# Shaping a helical minibinder against a LytTR family regulator

Our starting design is an 88-residue minibinder that lays its third and fourth helices against a two-component transcriptional regulator of the LytTR family, from Paenibacillus.

Target: MFNIAVCDNDAYIHKQLESSFLMFADKTHLSFDIRYFSSGEELLQFYKGHKHPFHIIILDIEMEGKNGIDTAKEIRALPDRDVLIIFLTHYPEYMMQSFDVQGFQYLIKPISNQLFEKKISFICNYLLSSINRYVIVKTDQMQMMIRSCDVVAITKIKHCIAKNRLEVITTEKRLMSTGTLSEYTTTLKFPFMAVHRSIFVNIEHIVRFTSTKVIMSTNDEFPIGRSYIKQVKDTFARLMITRFMERGF

Starting binder: SSLRDEVEEELKNKSAKELFDVLDETIEELSKLADSLKDKKNKKLIRDFVAYAKKFRKYFKNQKNSKLLFNLIKEFKYISEQSLSAFS

The two are predicted to dock like this:
Amino acid sequence: MFNIAVCDNDAYIHKQLESSFLMFADKTHLSFDIRYFSSGEELLQFYKGHKHPFHIIILDIEMEGKNGIDTAKEIRALPDRDVLIIFLTHYPEYMMQSFDVQGFQYLIKPISNQLFEKKISFICNYLLSSINRYVIVKTDQMQMMIRSCDVVAITKIKHCIAKNRLEVITTEKRLMSTGTLSEYTTTLKFPFMAVHRSIFVNIEHIVRFTSTKVIMSTNDEFPIGRSYIKQVKDTFARLMITRFMERGF
Amino acid sequence: SSLRDEVEEELKNKSAKELFDVLDETIEELSKLADSLKDKKNKKLIRDFVAYAKKFRKYFKNQKNSKLLFNLIKEFKYISEQSLSAFS
């Protein structure tokens, strides 16, 4: 089930997209739950009662009141800041502004069913490839569920007297976990990757690397194991290229 | 400091014409990389990346004083340098 918001002040666009999603769902056996909004303000009001309501937002740019770029900017300041945003607009000249708000795709109206199916299929496959929505962290006191997008790194603790202790670094805090790193490396898939025999990172939190280190969004620096260098560089470069190209044209 | 900061510092005072020169030079570097790559999947990816850059270059010809053009070329340059480091 994919939760989708469509935010456009044109009721004909709502009707067109409803039909296109129905045809695509019939063809692919995928399920969509679609909520329609007529303005950026209405969409933002909905977020006041919901923390992570949508996987995908299809957003018009030219709307009366708050435009789509400003709407996306406010969403990126909310807890749902990693939601995939597709811009659907008459105007190709705004495509580069979508970059500033981390737009995932940029589509020019009118769109054919063929182009719609291609673009939505890519996004659905992207979301399905991220099968680990939550990382389970076992502490001495409880099991915690942390959203995968908030996990930055999982490392072995090198000076711990107790065996099988890990540090789980998140965007907000650092947790001590029980267990072995291999429990995570065997269960967590993309976007998680080993960079060292004792260090497992979320590649979406790598901001830079050197020949010997990765630098994370938290400013943590980790060594890259010699046997990991090629895989880390290749994976990060491919991710950056793919993300950049998907944002437009 | 980071490579992204270095790219921004290099580009921040350039005119639109100078930014297009940086773009064209970067496209040429990536084209040479693609020609040298043996892995078909990576070669296709870099060629697609070059084609994408040529497409937006055509769209933005004669653009003046565009923050969005600057950010696009900056990000393209940054990604290109990471790709050259990774695949060379």

Everything we say about structure and binding comes from computation rather than measurement.

Residues numbered above 88 are always the target's. The binder's L45, F49, Y52 and I79 cover a greasy helical face formed by M240, I241, F244 and M245, while Q82 and A86 lie toward F209 and K233. We compare each mutant with the parent, our best design so far.

## 1. K41R, F49E, L72M

Against the parent, this mutant loses heavily on predicted affinity. No reliable pose emerges. F49 normally nestles among I241, F244 and M245, where glutamate would bury a charge. That is a plausible cause, though L72 also touches F244 and K41 grazes R238.

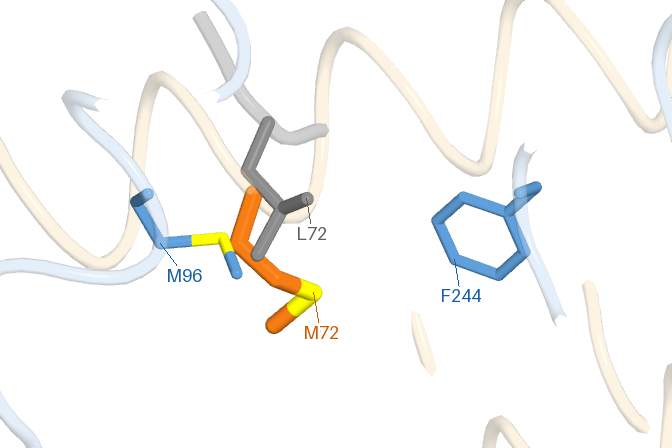
L72M near target M96 and F244, with the old side chain gray, the new one orange and target residues blue. Only one of the repeated predictions is pictured each time, with dashes for its possible hydrogen bonds; only those that persist from model to model count as bonds in the text.

## 2. F49Y, F56L, Y78R

According to the model, these mutations leave binding about the same. Tyrosine keeps the hydrophobic partners of F49, and L56 still reaches F249. R78 gives up the hydrogen bond to the V207 backbone and the contact with M240, suggesting neither is essential.

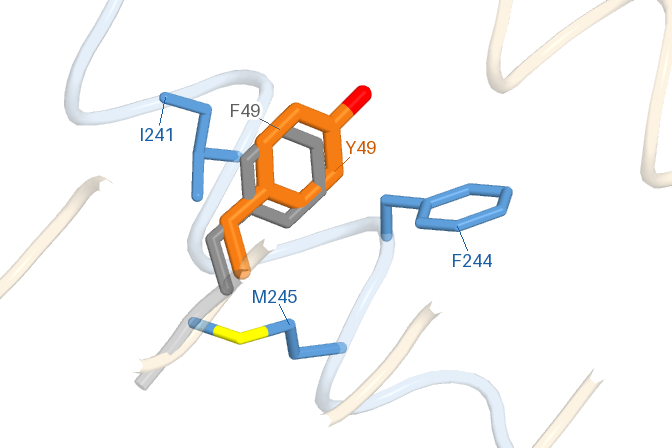
F49Y beside target I241, F244 and M245.

## 3. L45V, F49V, Y52L

Per the model, this trio probably lowers affinity sharply. We get no dependable placement. All three side chains shrink over the patch around I241, F244 and M245, so they may leave too much of it uncovered.

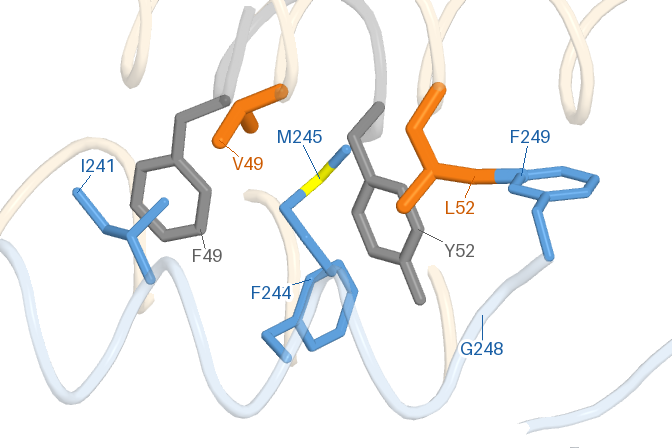
Y52L and F49V with target I241, F244, M245 and F249.

## 4. L45Q, F60V, A86K

Engineered into the parent, these mutations greatly loosen predicted binding. The pose becomes uncertain. A86 sits against K233, so a lysine there could meet repulsion, but we cannot separate that from changing L45, beside I241, or F60, off the interface.

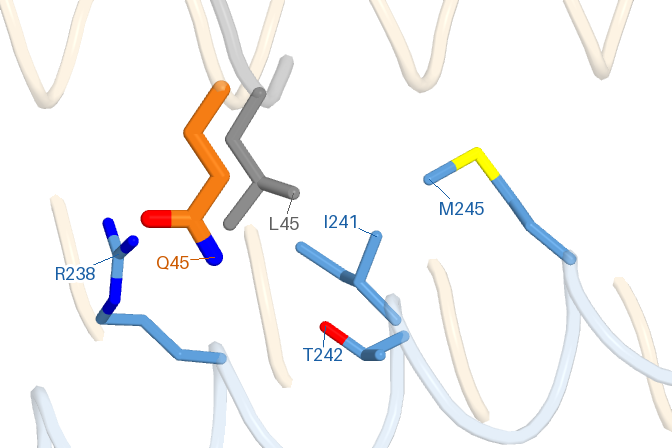
L45Q near target R238 and I241, with the mutant laid onto the parent's pose.

## 5. F49L, Y52L, Q82M

Basically, this combination pushes predicted binding far downward. The model cannot dock it convincingly. Y52L features in a steep loss again, and leucine may be unable to span F244, M245, G248 and F249 as the ring does.

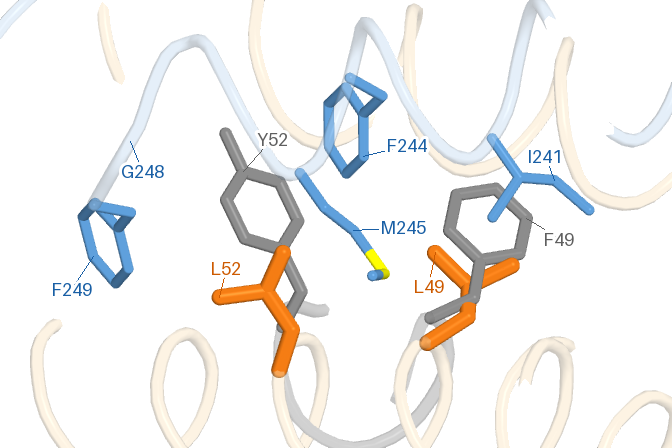
Y52L and F49L against target I241, F244, M245 and F249.

## 6. F60W, L68I, F87W

Under these mutations, predicted binding is essentially unaffected. W87 hydrogen-bonds to D234 and extends to R238 and I241, while W60 reaches P92 and I68 meets E93. L72 leaves F244, however, which may offset these peripheral gains.

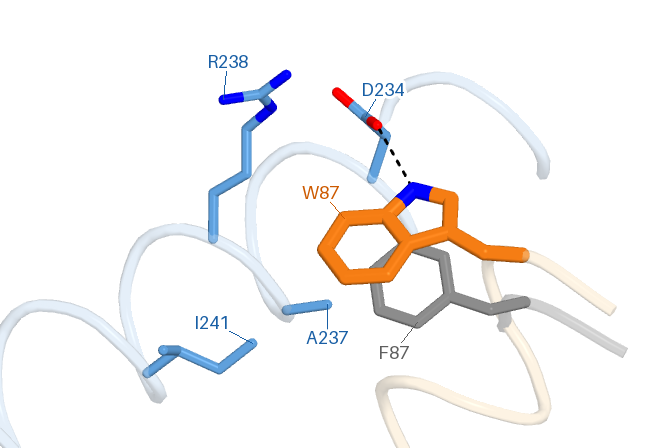
F87W among target D234, A237, R238 and I241.

## 7. N42T, L45Y, Q82N

This mutant loses to the parent on predicted affinity. T42 hydrogen-bonds to D234 instead of R238, Y45 loses I241, and the shorter N82 trades F209 and M240 for R208. F49 also slips off M245, so thinner hydrophobic coverage is a likely explanation.

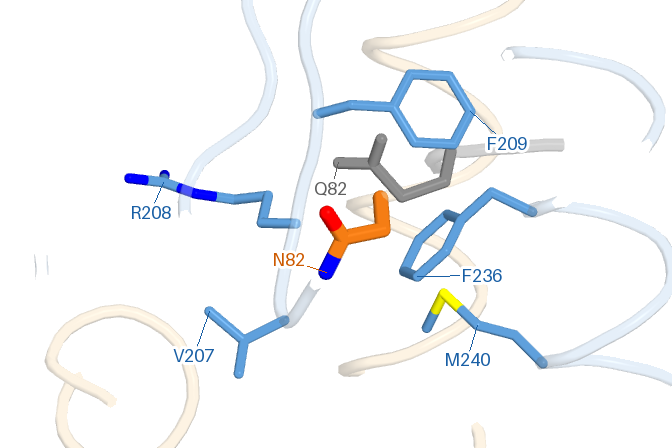
Q82N near target R208, F209 and M240.

## 8. L3E, Y59A, A86V

The structural model has these mutations leaving binding roughly unchanged. V86 adds D234 and A237 to its K233 contact, while A59 keeps F249 but loses P92. E3 only brushes the target. Gains and losses may simply cancel.

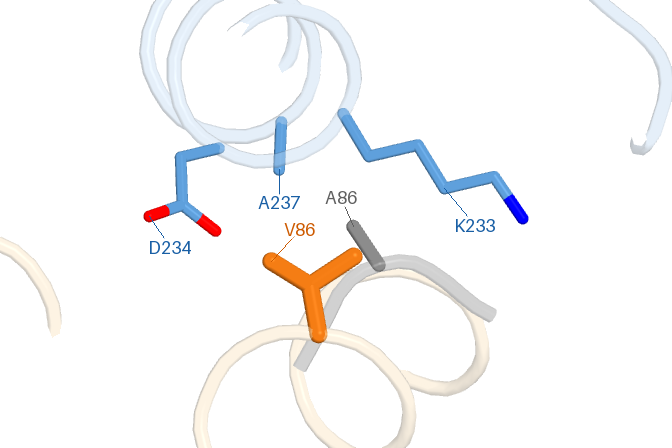
A86V beside target K233, D234 and A237.

## 9. N42I, L45A, F60Y

This set probably lowers affinity a great deal, per the model. No trustworthy pose remains. Isoleucine cannot make the hydrogen bond from N42 to R238, and alanine offers I241 little surface, so that stretch of helix 3 may lose its footing.

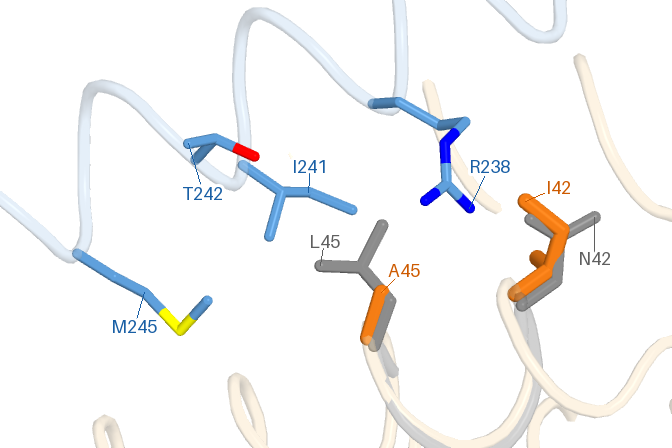
L45A and N42I near target R238 and I241, with the mutant laid onto the parent's pose.

## 10. V50I, Q82L, S83A

Built into the parent, these mutations tighten predicted binding. L82 keeps F209 and M240 and adds F236, a nonpolar setting that should suit leucine better than glutamine. I50 stays off the interface and A83 only grazes it, so L82 is our likeliest contributor, though it is not tested alone. All three carry forward into the new parent.

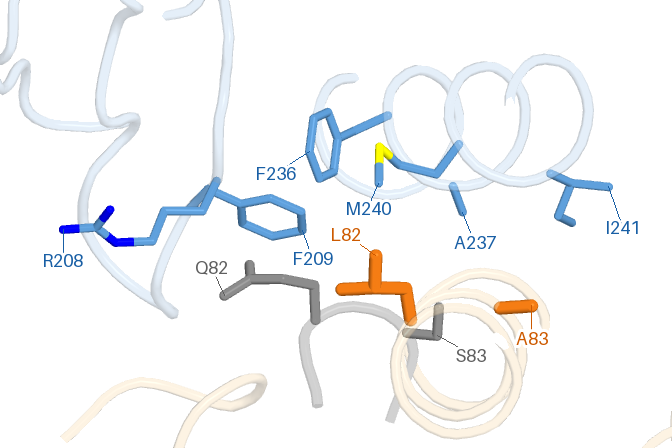
Q82L and S83A with target F209, F236, A237 and M240.

## 11. F49R, K55F, S85D

In short, these mutations drive predicted binding steeply downward. The binder finds no credible placement. As with glutamate earlier, we have a charge in the greasy site of F49. S85D also alters a hydrogen-bond partner of K233, and K55F changes the rim near F249, so the cause stays uncertain.

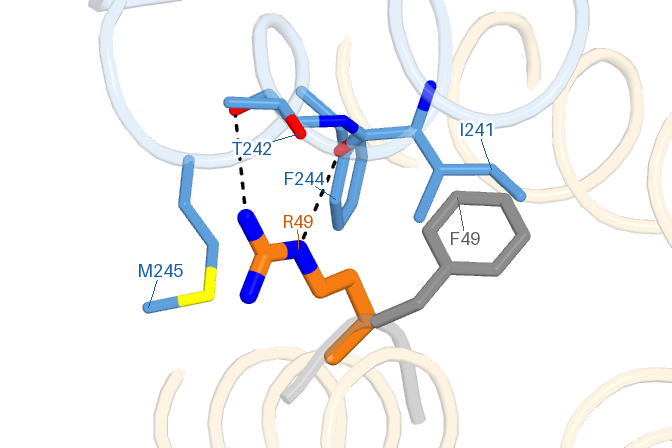
F49R beside target I241, F244 and M245.

## 12. D48E, F49L, L68D

With these mutations, modelled binding is much the same. E48 still touches M245, D68 lets go of P92, and L49 retains I241, F244 and M245. So position 49 can do without a ring here, which strengthens our suspicion of Y52L in mutant 5.

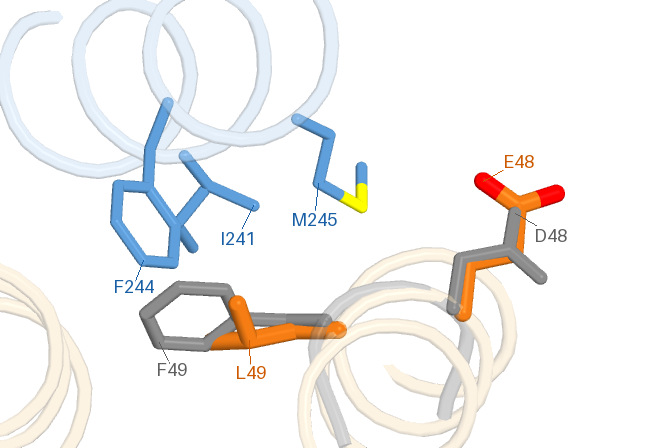
F49L and D48E against target I241, F244 and M245.

## 13. I79W, A83S, F87L

Against the parent, this mutant loses badly on predicted affinity. W79 drops I241, L87 drops R238, and S83 remains marginal. F56 and L72 both leave F244, and Y52 loses its hydrogen bond to that residue's backbone. Perhaps the bulky tryptophan pries its neighbors away.

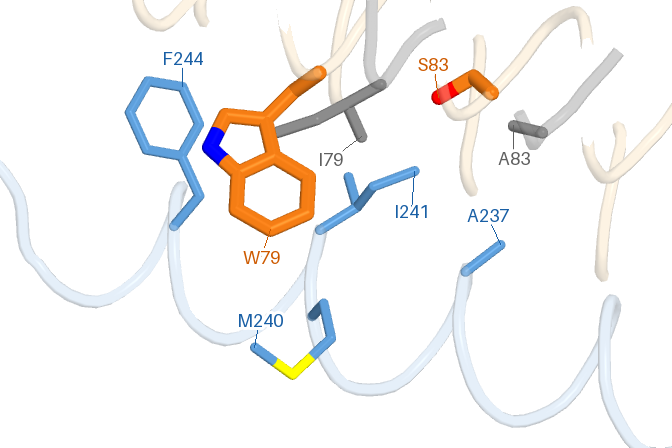
I79W and A83S near target A237, M240, I241 and F244.

## 14. R4W, I79S, L82E

According to the model, these mutations decrease binding. S79 loses I241 and F244 and only skims M240, E82 keeps just F236, and W4 makes no lasting contact. A new salt bridge from E75 to R247 apparently cannot repay the lost hydrophobic packing.

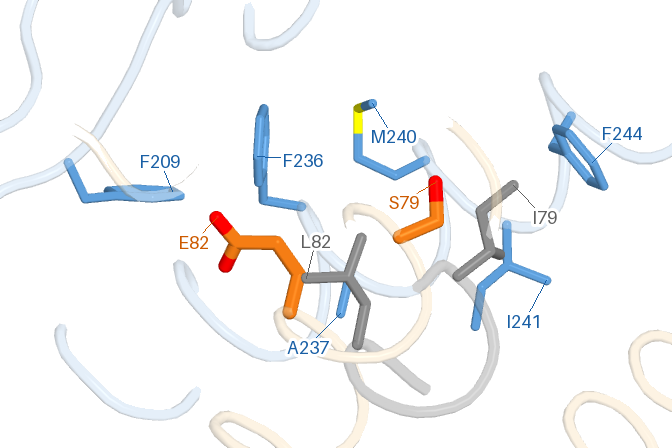
L82E and I79S with target F209, F236, M240, I241 and F244.

## 15. L45Q, Y78H, A86L

Per the model, this trio probably boosts affinity substantially. The pose shifts. Where alanine touched only K233, L86 fits among F209, V232, K233 and F236, plausibly anchoring helix 4. Q45 moves to A237, H78 stays marginal, and salt bridges form from R4 to E204 and K41 to D234.

L45Q also appeared in the heavy loss of mutant 4, so its effect may depend on its company. All three mutations carry forward.

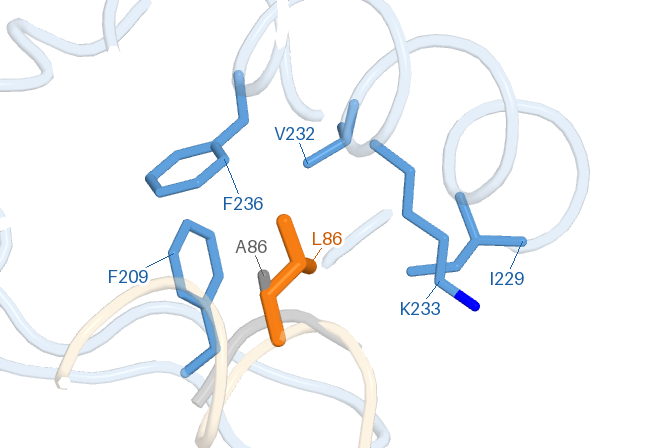
A86L among target F209, V232, K233 and F236, with the old binder laid onto the new pose.

## 16. T26I, Y59A, A83L

Introduced into the new parent, these mutations markedly loosen predicted binding. L83 adds A237 and I241 to its F236 contact, yet both new salt bridges vanish and F56 leaves F244. A59 now only skims F249, and I26 stays off the interface. Since Y59A was tolerated in mutant 8, we suspect crowding by L83, although the parent differs.

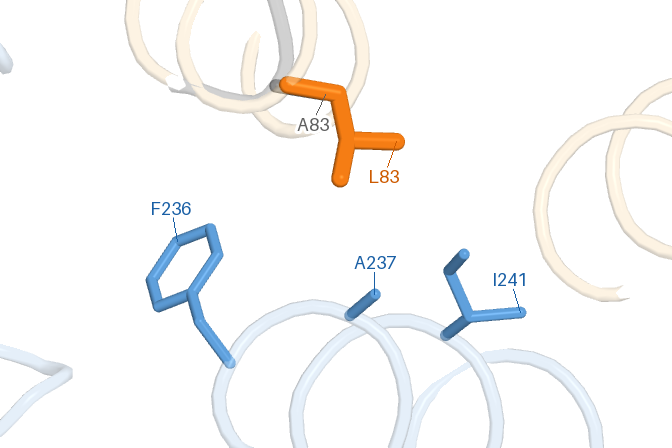
A83L against target F236, A237 and I241.

## What this target wants

Our best design is mutant 15, which carries L45Q, V50I, Y78H, Q82L, S83A and A86L. It has a confidently modelled interface and is predicted to bind far better than the start.

Final binder: SSLRDEVEEELKNKSAKELFDVLDETIEELSKLADSLKDKKNKKQIRDFIAYAKKFRKYFKNQKNSKLLFNLIKEFKHISELALSLFS

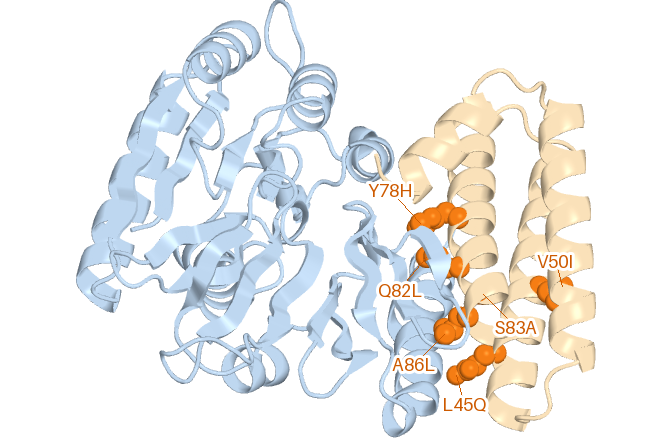
The final complex, with the target pale blue, the binder pale orange and side chains changed from the start as orange spheres.

The predictions favor covering two adjoining hydrophobic patches. Around target I241, F244 and F249, they favor a sizable uncharged side chain at binder position 49 and tyrosine at 52, supported by F56, L72 and F76. Around F209 and F236, they favor leucines at 82 and 86 beside a small residue at 83, with isoleucine at 79 bridging the patches.

Charges seem best placed at the rim, where the binder's R4, D39 and K41 pair with E204, K230 and D234. The predictions argue against charge at 49 or 82, lysine at 86, leucine at 52 or 83, and serine or tryptophan at 79. Every mutation arrives with others, so each of these preferences remains an inference.